Side chains at the interface of a minibinder and an SH3 domain-containing protein

The target is a histone acetyltransferase Rv0428c-like SH3 domain-containing protein from Propionibacteriales, possibly just one domain of it: MQLTPAHLGERVVVRRILPGESGPSGGPAMTDVLGVLEEWGQDTIRVRRADGLLVEIALADAVSGKPIPPPPQPHRRRRPAPE

The starting design is a helical minibinder of 63 residues: MTEEELWNELIDLMIKLQEEGDEEEIEEAKRVYHEMKRMGDEATRELLEEFKDWLEEAFGEEL

The two are predicted to dock like this:
Amino acid sequence: MQLTPAHLGERVVVRRILPGESGPSGGPAMTDVLGVLEEWGQDTIRVRRADGLLVEIALADAVSGKPIPPPPQPHRRRRPAPE
Amino acid sequence: MTEEELWNELIDLMIKLQEEGDEEEIEEAKRVYHEMKRMGDEATRELLEEFKDWLEEAFGEEL
């Protein structure tokens, strides 16, 4: 996992195992959780989703994680392809 | 590409396009999005919806 406590306060995505659920192939079910990394505890992290929900994820269940940027501003930043 | 590789590439493109993006990078982002959506992994559903909304609002694309 690429996330560390240094990412506190940053927007992240965490792929986590869903406890007690099975995925399509019989392994554990997983889902991606997007939001702001608000807490880094001893055994858990907490991610605040955009709808305000605080999701607690056991570190043992966190398969992958990366920081992600906030959504872009409504103003477009498009540049033409190099000629 | 595996689903994991596509997942990472999608996020890297999101980061890159936040600062600047050209048409080739935008088209690559669309390709990665459609490939991941074709795979139909429920785990990525919310990430893909956000990326879709982001790309459409930022660049006027239709996905």

The site combines target strands, which carry Arg11, Arg15, Arg49 and Lys66 alongside Asp32, Val13 and Leu34, with a proline-rich loop running from Ile68 to His75. The binder meets it mainly through helices 1 and 3. All structures and effects on binding are computed estimates, and none has been tested experimentally. Each mutant alters the binder and is compared with the working design, the best so far.

The mutant p.Trp7Tyr + p.Trp54Arg leaves predicted binding essentially unchanged. In helix 1, Trp7 lies against the target's Val13, Arg15, Ser64 and Lys66 and hydrogen-bonds to its Asp32, whereas tyrosine only rests against Arg15 and Asp32. In helix 3, Arg54 adds hydrogen bonds to the target backbone at Pro69 and Pro70, but brings positive charge near the target's Arg11. The binder shifts, and gains and losses may cancel. The starting design is retained.

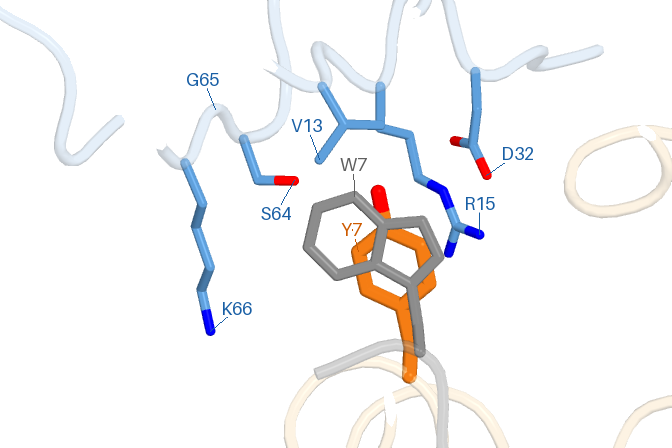
Position 7 in p.Trp7Tyr near target Val13, Arg15, Asp32 and Lys66, with the old side chain gray, the new one orange and target residues blue. The close-ups each come from a single predicted structure, whose polar contacts are dashed; only those that persist from model to model count as bonds in the text.

Next, p.Gln18Phe + p.Ala43Val is predicted to be neutral. Phe18 in helix 1 extends the glutamine's contact with the target's Pro69 to Pro70. Val43 in helix 3 keeps the alanine's contacts with the target's Met30, Thr31 and Asp32 and also reaches Arg15. The added nonpolar contact brings no evident gain, and neither mutation is kept.

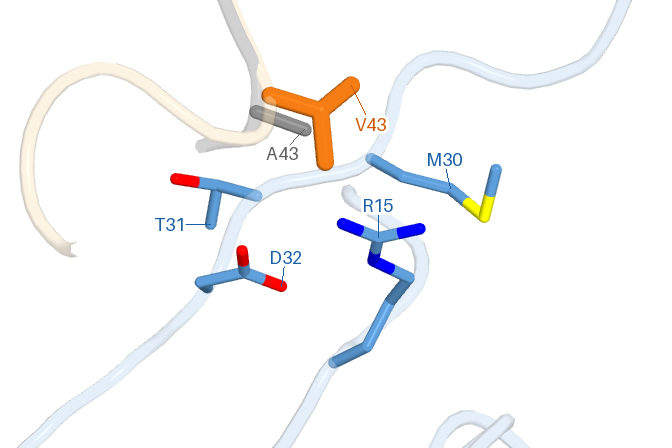
The mutation p.Ala43Val beside target Arg15, Met30, Thr31 and Asp32.

With p.Glu25Ala + p.Thr44Asp, predicted binding is greatly reduced. Glu25 in helix 2 has no stable contact with the target, while Thr44 just grazes the target's Arg15 and Asp32. The mutant cannot be placed reliably, so its contacts are unknown. Repulsion between the new aspartate and the target's Asp32 is one possible cause.

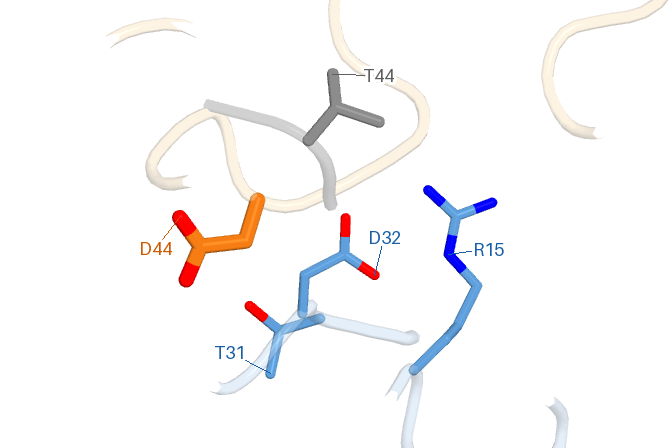
The mutation p.Thr44Asp, overlaid on the earlier pose, near target Arg15, Thr31 and Asp32.

The pair p.Glu3Lys + p.Glu46Asp comes out level in the prediction. Lys3 gives up the glutamate's salt bridge to the target's Arg15, and the shorter Asp46 loses the one to the target's Arg49. The binder's Asp41 now pairs with Arg15, which may compensate. The working design stays as it is.

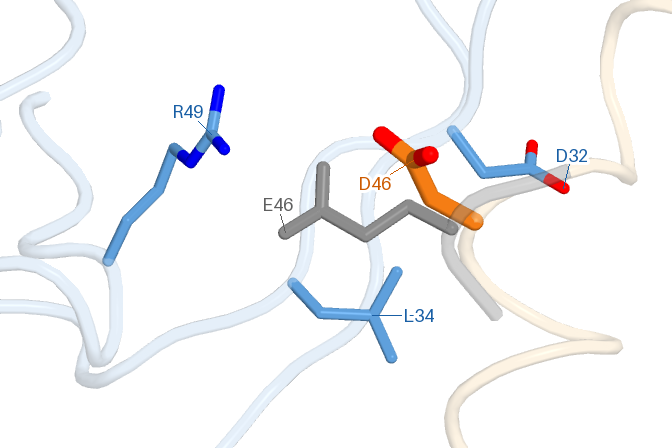
The mutation p.Glu46Asp with target Asp32, Leu34 and Arg49.

The mutant p.Met14Trp + p.Ala43Lys is predicted to boost binding greatly. Met14 in helix 1 touches the target's Pro69, while tryptophan covers both Ile68 and Pro69, a nonpolar patch suited to a broad ring. Lys43 gives up the alanine's contact with the target's Thr31 and backbone hydrogen bond with Asp32, and lies along Arg15 and Met30, despite sharing the arginine's charge. Elsewhere, the binder's Leu47 gains the target's Val13, and its Trp54 gains Pro69. Better nonpolar packing plausibly explains the gain, though neither mutation can be credited alone. This becomes the working design.

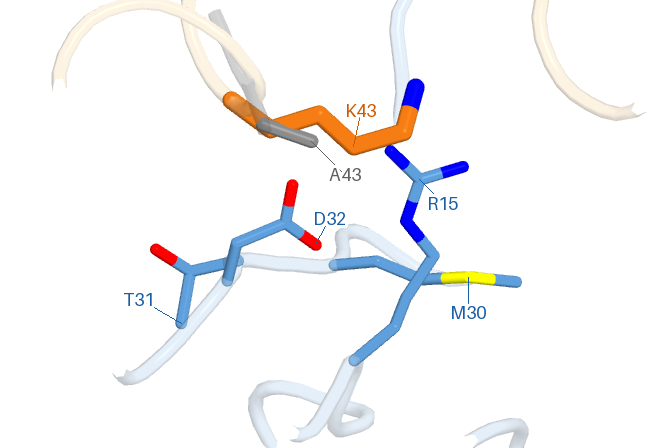
The mutation p.Ala43Lys among target Arg15, Met30, Thr31 and Asp32.

The combination p.Ala58Val + p.Gly60Ala comes out far behind in the prediction. Ala58, late in helix 3, only brushes the target's Pro72, and Gly60 in the following loop brushes its Arg78 and Arg79. The mutant binds in a different orientation, with Val58 near the target's Asp32. Such light contacts explain little, but the end of the helix may need small residues, including glycine with its backbone freedom.

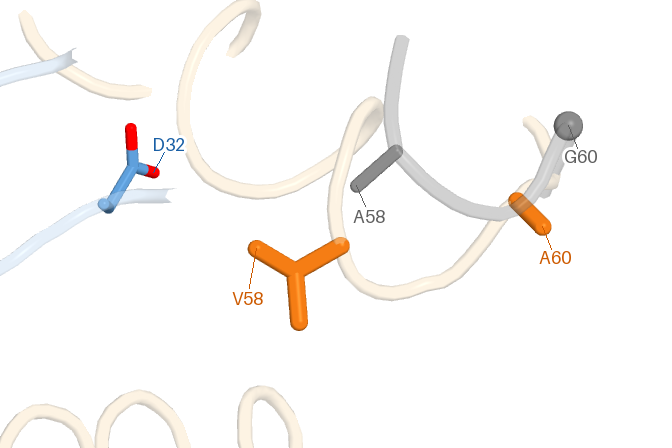
The mutations p.Ala58Val + p.Gly60Ala, with the old binder overlaid on the new pose and target Asp32 drawn.

For p.Lys43Ala + p.Glu62Asn, predicted binding is reduced. Restoring alanine recovers the backbone hydrogen bond with the target's Asp32 but removes the packing against its Arg15 and Met30. Residue 62 makes no lasting target contact in either form. This suggests that the lysine contributes, although the second mutation prevents a clean test.

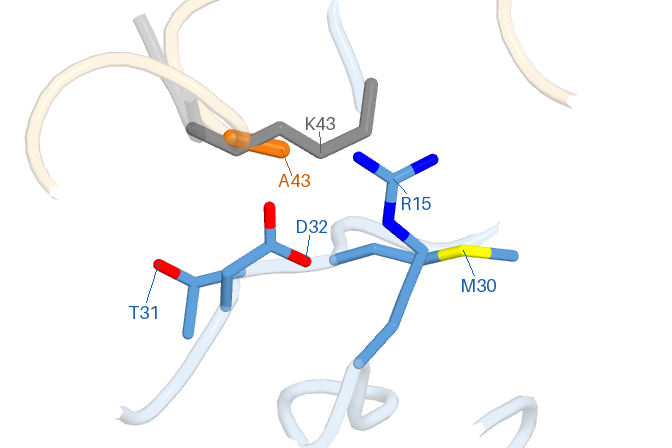
The mutation p.Lys43Ala beside target Arg15, Met30, Thr31 and Asp32.

The mutant p.Lys43His + p.Glu46Val is predicted to be strongly deleterious. His43 looks well accommodated, hydrogen-bonding to the target's Arg15 and touching its Met30 and Thr31. Val46 loses the salt bridge to the target's Arg49. Aspartate lost that bridge earlier without a net penalty, so the trouble may be the loss of negative charge, or a branched side chain that suits a helix poorly.

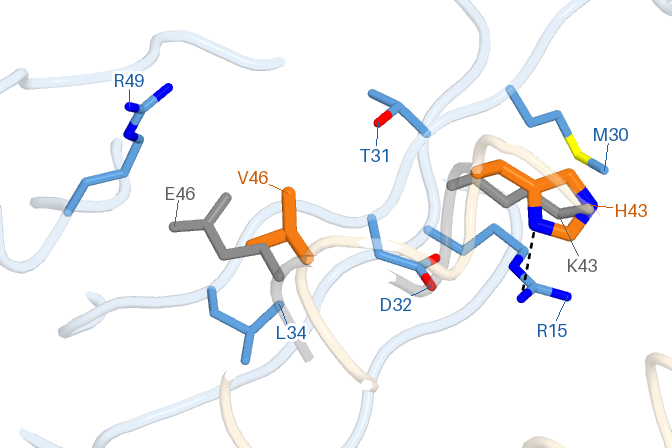
The mutations p.Lys43His + p.Glu46Val with target Arg15, Met30, Asp32, Leu34 and Arg49.

Introducing p.Asp12Tyr + p.Glu50His is predicted to diminish binding. Asp12 in helix 1 forms a salt bridge with the target's Lys66, whereas tyrosine finds no steady partner. Glu50 in helix 3 pairs with the target's Arg11 and lies against its Leu34, and histidine keeps only the leucine contact. Removing acids that face a basic surface is the likely cost.

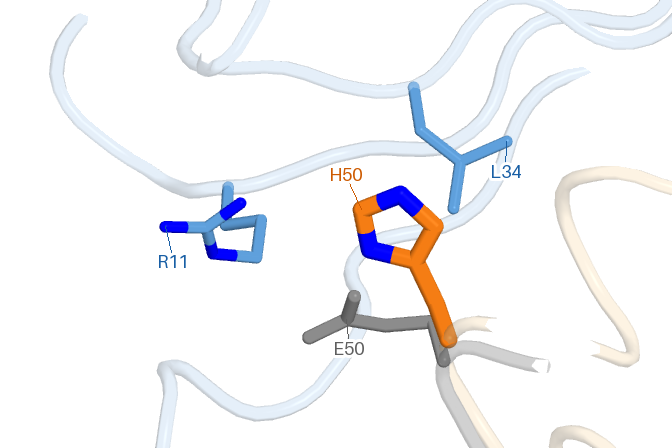
The mutation p.Glu50His near target Arg11 and Leu34.

The mutant p.Asp12Pro + p.Glu57His comes out behind in the prediction. His57 in helix 3 rests on the target's Pro72, just as glutamate does. Pro12 forfeits the salt bridge to the target's Lys66 and, lacking a backbone NH, may also disturb helix 1. Position 12 is thus the likelier source of the loss.

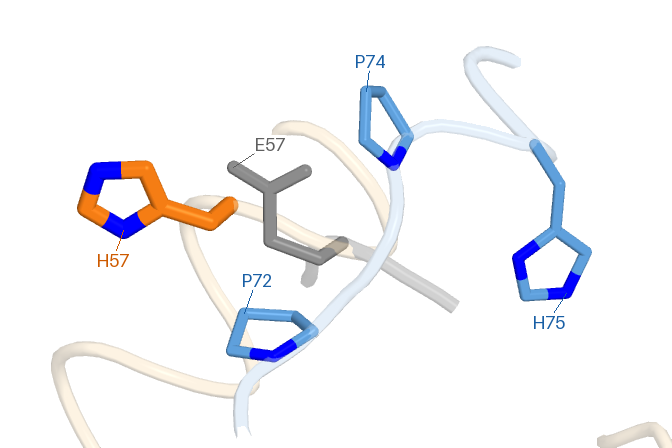
The mutation p.Glu57His beside target Pro72, Pro74 and His75.

Predicted binding is reduced by p.Lys43Trp + p.Ala58Glu. Trp43 spreads over the target's Pro24, Met30 and Thr31 but leaves Arg15, while Glu58 only skims the target's Pro72 and Arg76. Meanwhile, the binder's Trp54 loses its contact with the target's Pro71 and its hydrogen bond to the Pro70 backbone. A larger residue at 58 may unseat this tryptophan, one helical turn away.

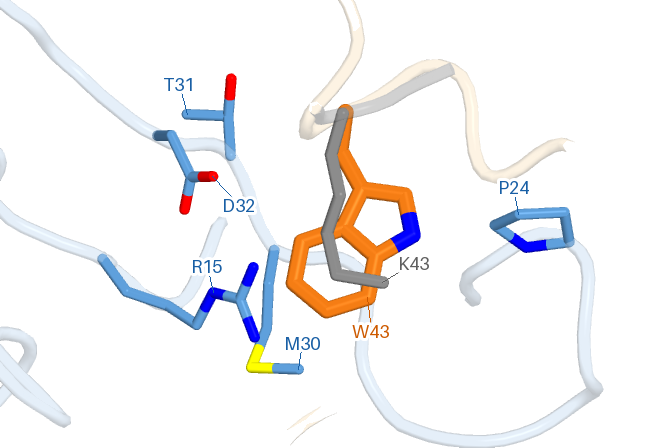
The mutation p.Lys43Trp among target Arg15, Pro24, Met30, Thr31 and Asp32.

The pair p.Ile11Val + p.Ala58His is predicted to be deleterious. Val11 in helix 1 keeps the isoleucine's contact with the target's Lys66 and adds Val13, and His58 has only a glancing contact with the target's Arg78. The binder's Trp54 again loses its hold on the target's Pro70 and Pro71, which fits the idea that position 58 should stay small.

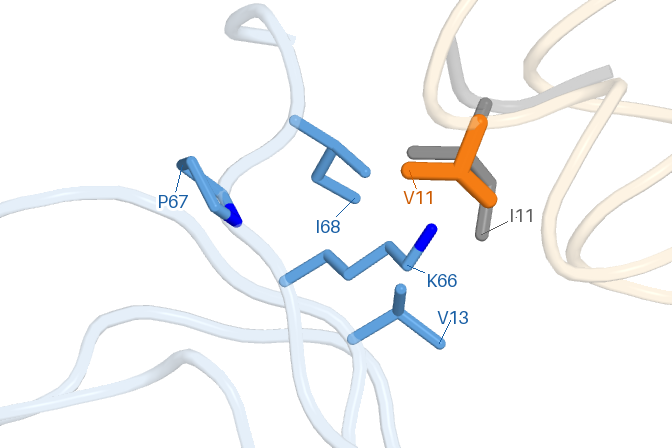
The mutation p.Ile11Val near target Val13, Lys66, Pro67 and Ile68.

With p.Gln18Val + p.Trp54Val, the design falls far behind in the prediction. Gln18 touches the target's Pro69, and Trp54 lies across its Pro69, Pro71 and Pro72 while hydrogen-bonding to the Pro70 backbone. In the mutant the binder docks differently, with Val18 against the target's Asp32 and Leu34 and the Val54 backbone bonded to its Arg15. Valine has neither the reach nor the side-chain donor of tryptophan or arginine, which may explain the release of the loop.

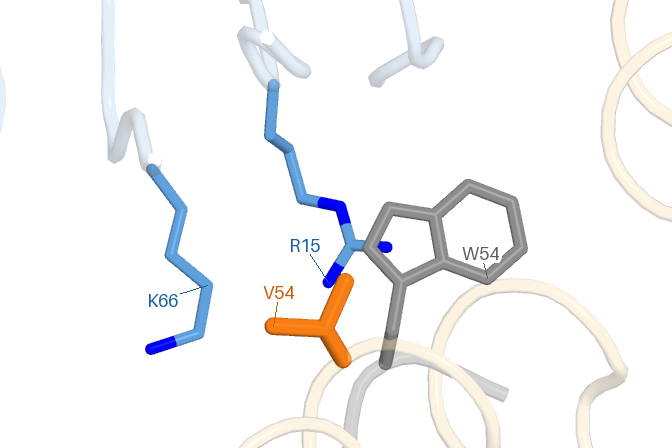
The mutation p.Trp54Val, with the old binder overlaid on the new pose and target Arg15 and Lys66 drawn.

The mutant p.Asn8His + p.Glu46Asp is predicted to be neutral. His8 in helix 1 stays against the target's Lys66 but loses the asparagine's hydrogen bond to it. Asp46 again falls short of a salt bridge with the target's Arg49. Neither interaction appears essential, but the working design is not displaced.

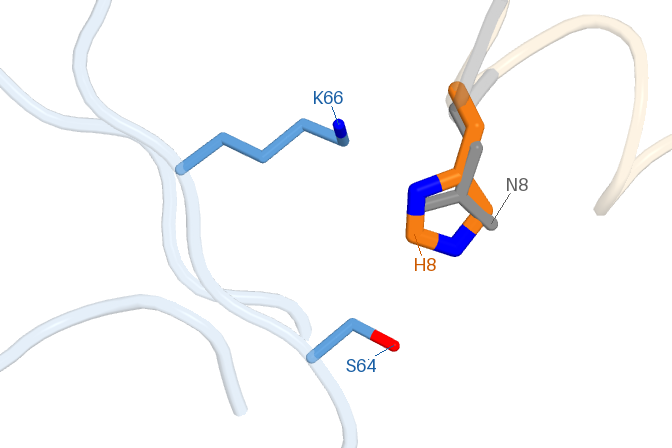
The mutation p.Asn8His beside target Ser64 and Lys66.

For p.Glu46Asp + p.Ala58Asn, predicted binding is reduced. Asp46 only grazes the target's Leu34 and Arg49, and Asn58 has no stable target contact. The binder shifts, and its Trp54 loses the hydrogen bond to the target's Pro70. Because Asp46 appears in two neutral mutants, suspicion falls on position 58.

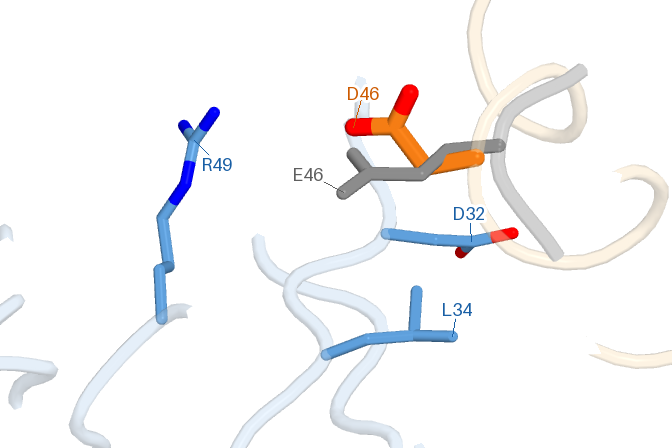
The mutation p.Glu46Asp with target Asp32, Leu34 and Arg49.

The combination p.Ile15Leu + p.Lys43Asp is predicted to diminish binding. Leu15 in helix 1 turns light contact into fuller packing along the target's Pro67, Ile68 and Pro69. Asp43 touches the target's Met30 and Thr31 and removes the like-charge pairing with its Arg15, yet forms no salt bridge there. The contacts do not readily explain the loss, though an acid may be unwelcome so near the target's Asp32.

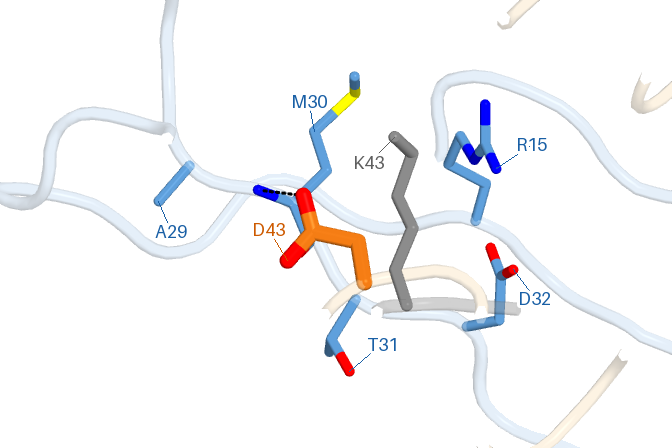
The mutation p.Lys43Asp among target Arg15, Met30, Thr31 and Asp32.

The mutant p.Ile11Val + p.Gly60Arg is predicted to be strongly deleterious. The binder takes a different pose, in which Val11 meets the target's Arg11 instead of Lys66, and Arg60 has no steady partner. Both replacements of Gly60 coincide with a rearranged complex, hinting at a structural role for the glycine, although a contribution from Val11 cannot be excluded.

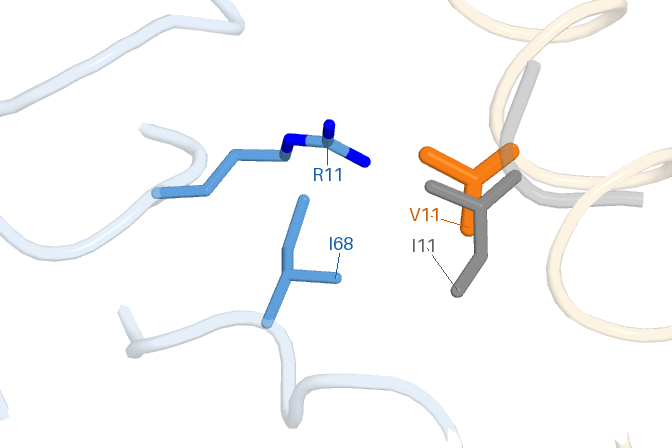
The mutation p.Ile11Val, with the old binder overlaid on the new pose and target Arg11 and Ile68 drawn.

With p.Gln18Asn + p.Glu57Tyr, predicted binding is improved. Asn18 preserves the contact with the target's Pro69. Glu57 touches only the target's Pro72, but tyrosine extends along Pro72, Gln73 and Pro74. Aromatic rings stack well against proline, and tyrosine reaches farther than histidine did, so it is the likelier contributor, though it is not tested alone. Both mutations enter the working design.

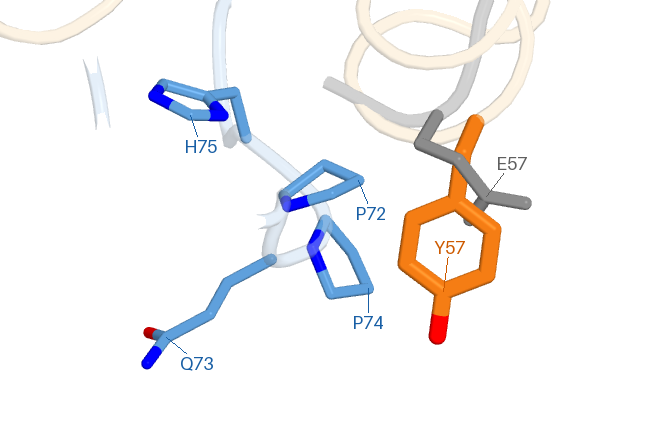
The mutation p.Glu57Tyr along target Pro72, Gln73, Pro74 and His75.

The pair p.Leu17Asn + p.Glu46Val comes out far behind in the prediction. Residue 17 has no steady target contact in either form, but a polar replacement for leucine could weaken the binder's own fold. Val46 loses the glutamate's packing against the target's Leu34 and its salt bridge to Arg49, and the binder adopts another pose. Both mutants containing Val46 fare badly, which suggests that valine suits this position poorly.

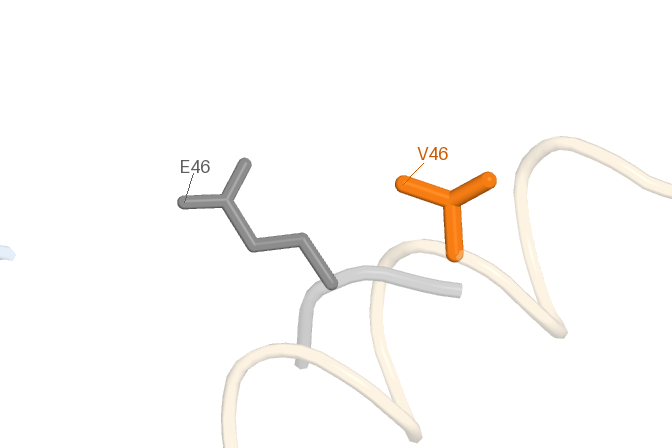
The mutation p.Glu46Val, with the old binder overlaid on the new pose and no target residue near enough to draw.

The best design overall carries p.Met14Trp + p.Gln18Asn + p.Ala43Lys + p.Glu57Tyr. It comes out far ahead of the start in the prediction, and its interface is modeled with confidence: MTEEELWNELIDLWIKLNEEGDEEEIEEAKRVYHEMKRMGDEKTRELLEEFKDWLEYAFGEEL

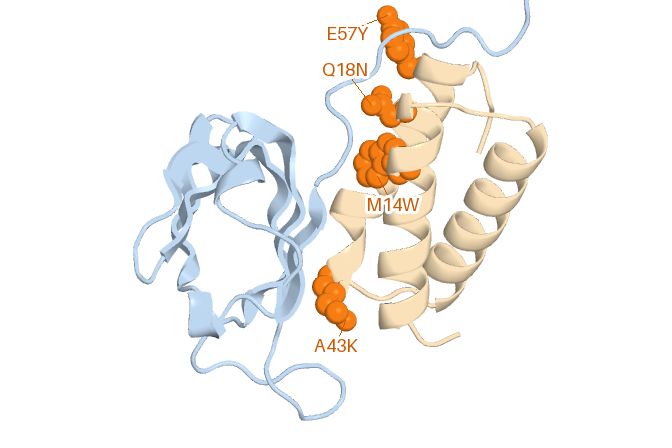
The final complex, with the target pale blue, the binder pale orange and side chains that differ from the start as orange spheres.

Since the mutations come in pairs, preferences at single positions remain inferences. The predictions favor aromatic side chains along the target's proline-rich loop: the binder's Trp14 on Ile68 and Pro69, its Trp54 across Pro69 to Pro72 with a hydrogen bond to the backbone, and its Tyr57 on Pro72 to Pro74. Over the strands, they favor nonpolar packing from the binder's Trp7, Ile11 and Leu47, and the long side chain of its Lys43 against the target's Arg15 and Met30. They also favor acids facing the target's basic residues, with Asp12 opposite Lys66, Glu50 opposite Arg11, and either glutamate or aspartate at 46, near Arg49.

The predictions argue against anything larger than the binder's Ala58 or Gly60, valine at 11, 46 or 54, and the loss of the acid at 12. More tentatively, they disfavor new acids at 43 or 44, near the target's Asp32, and a polar residue at 17.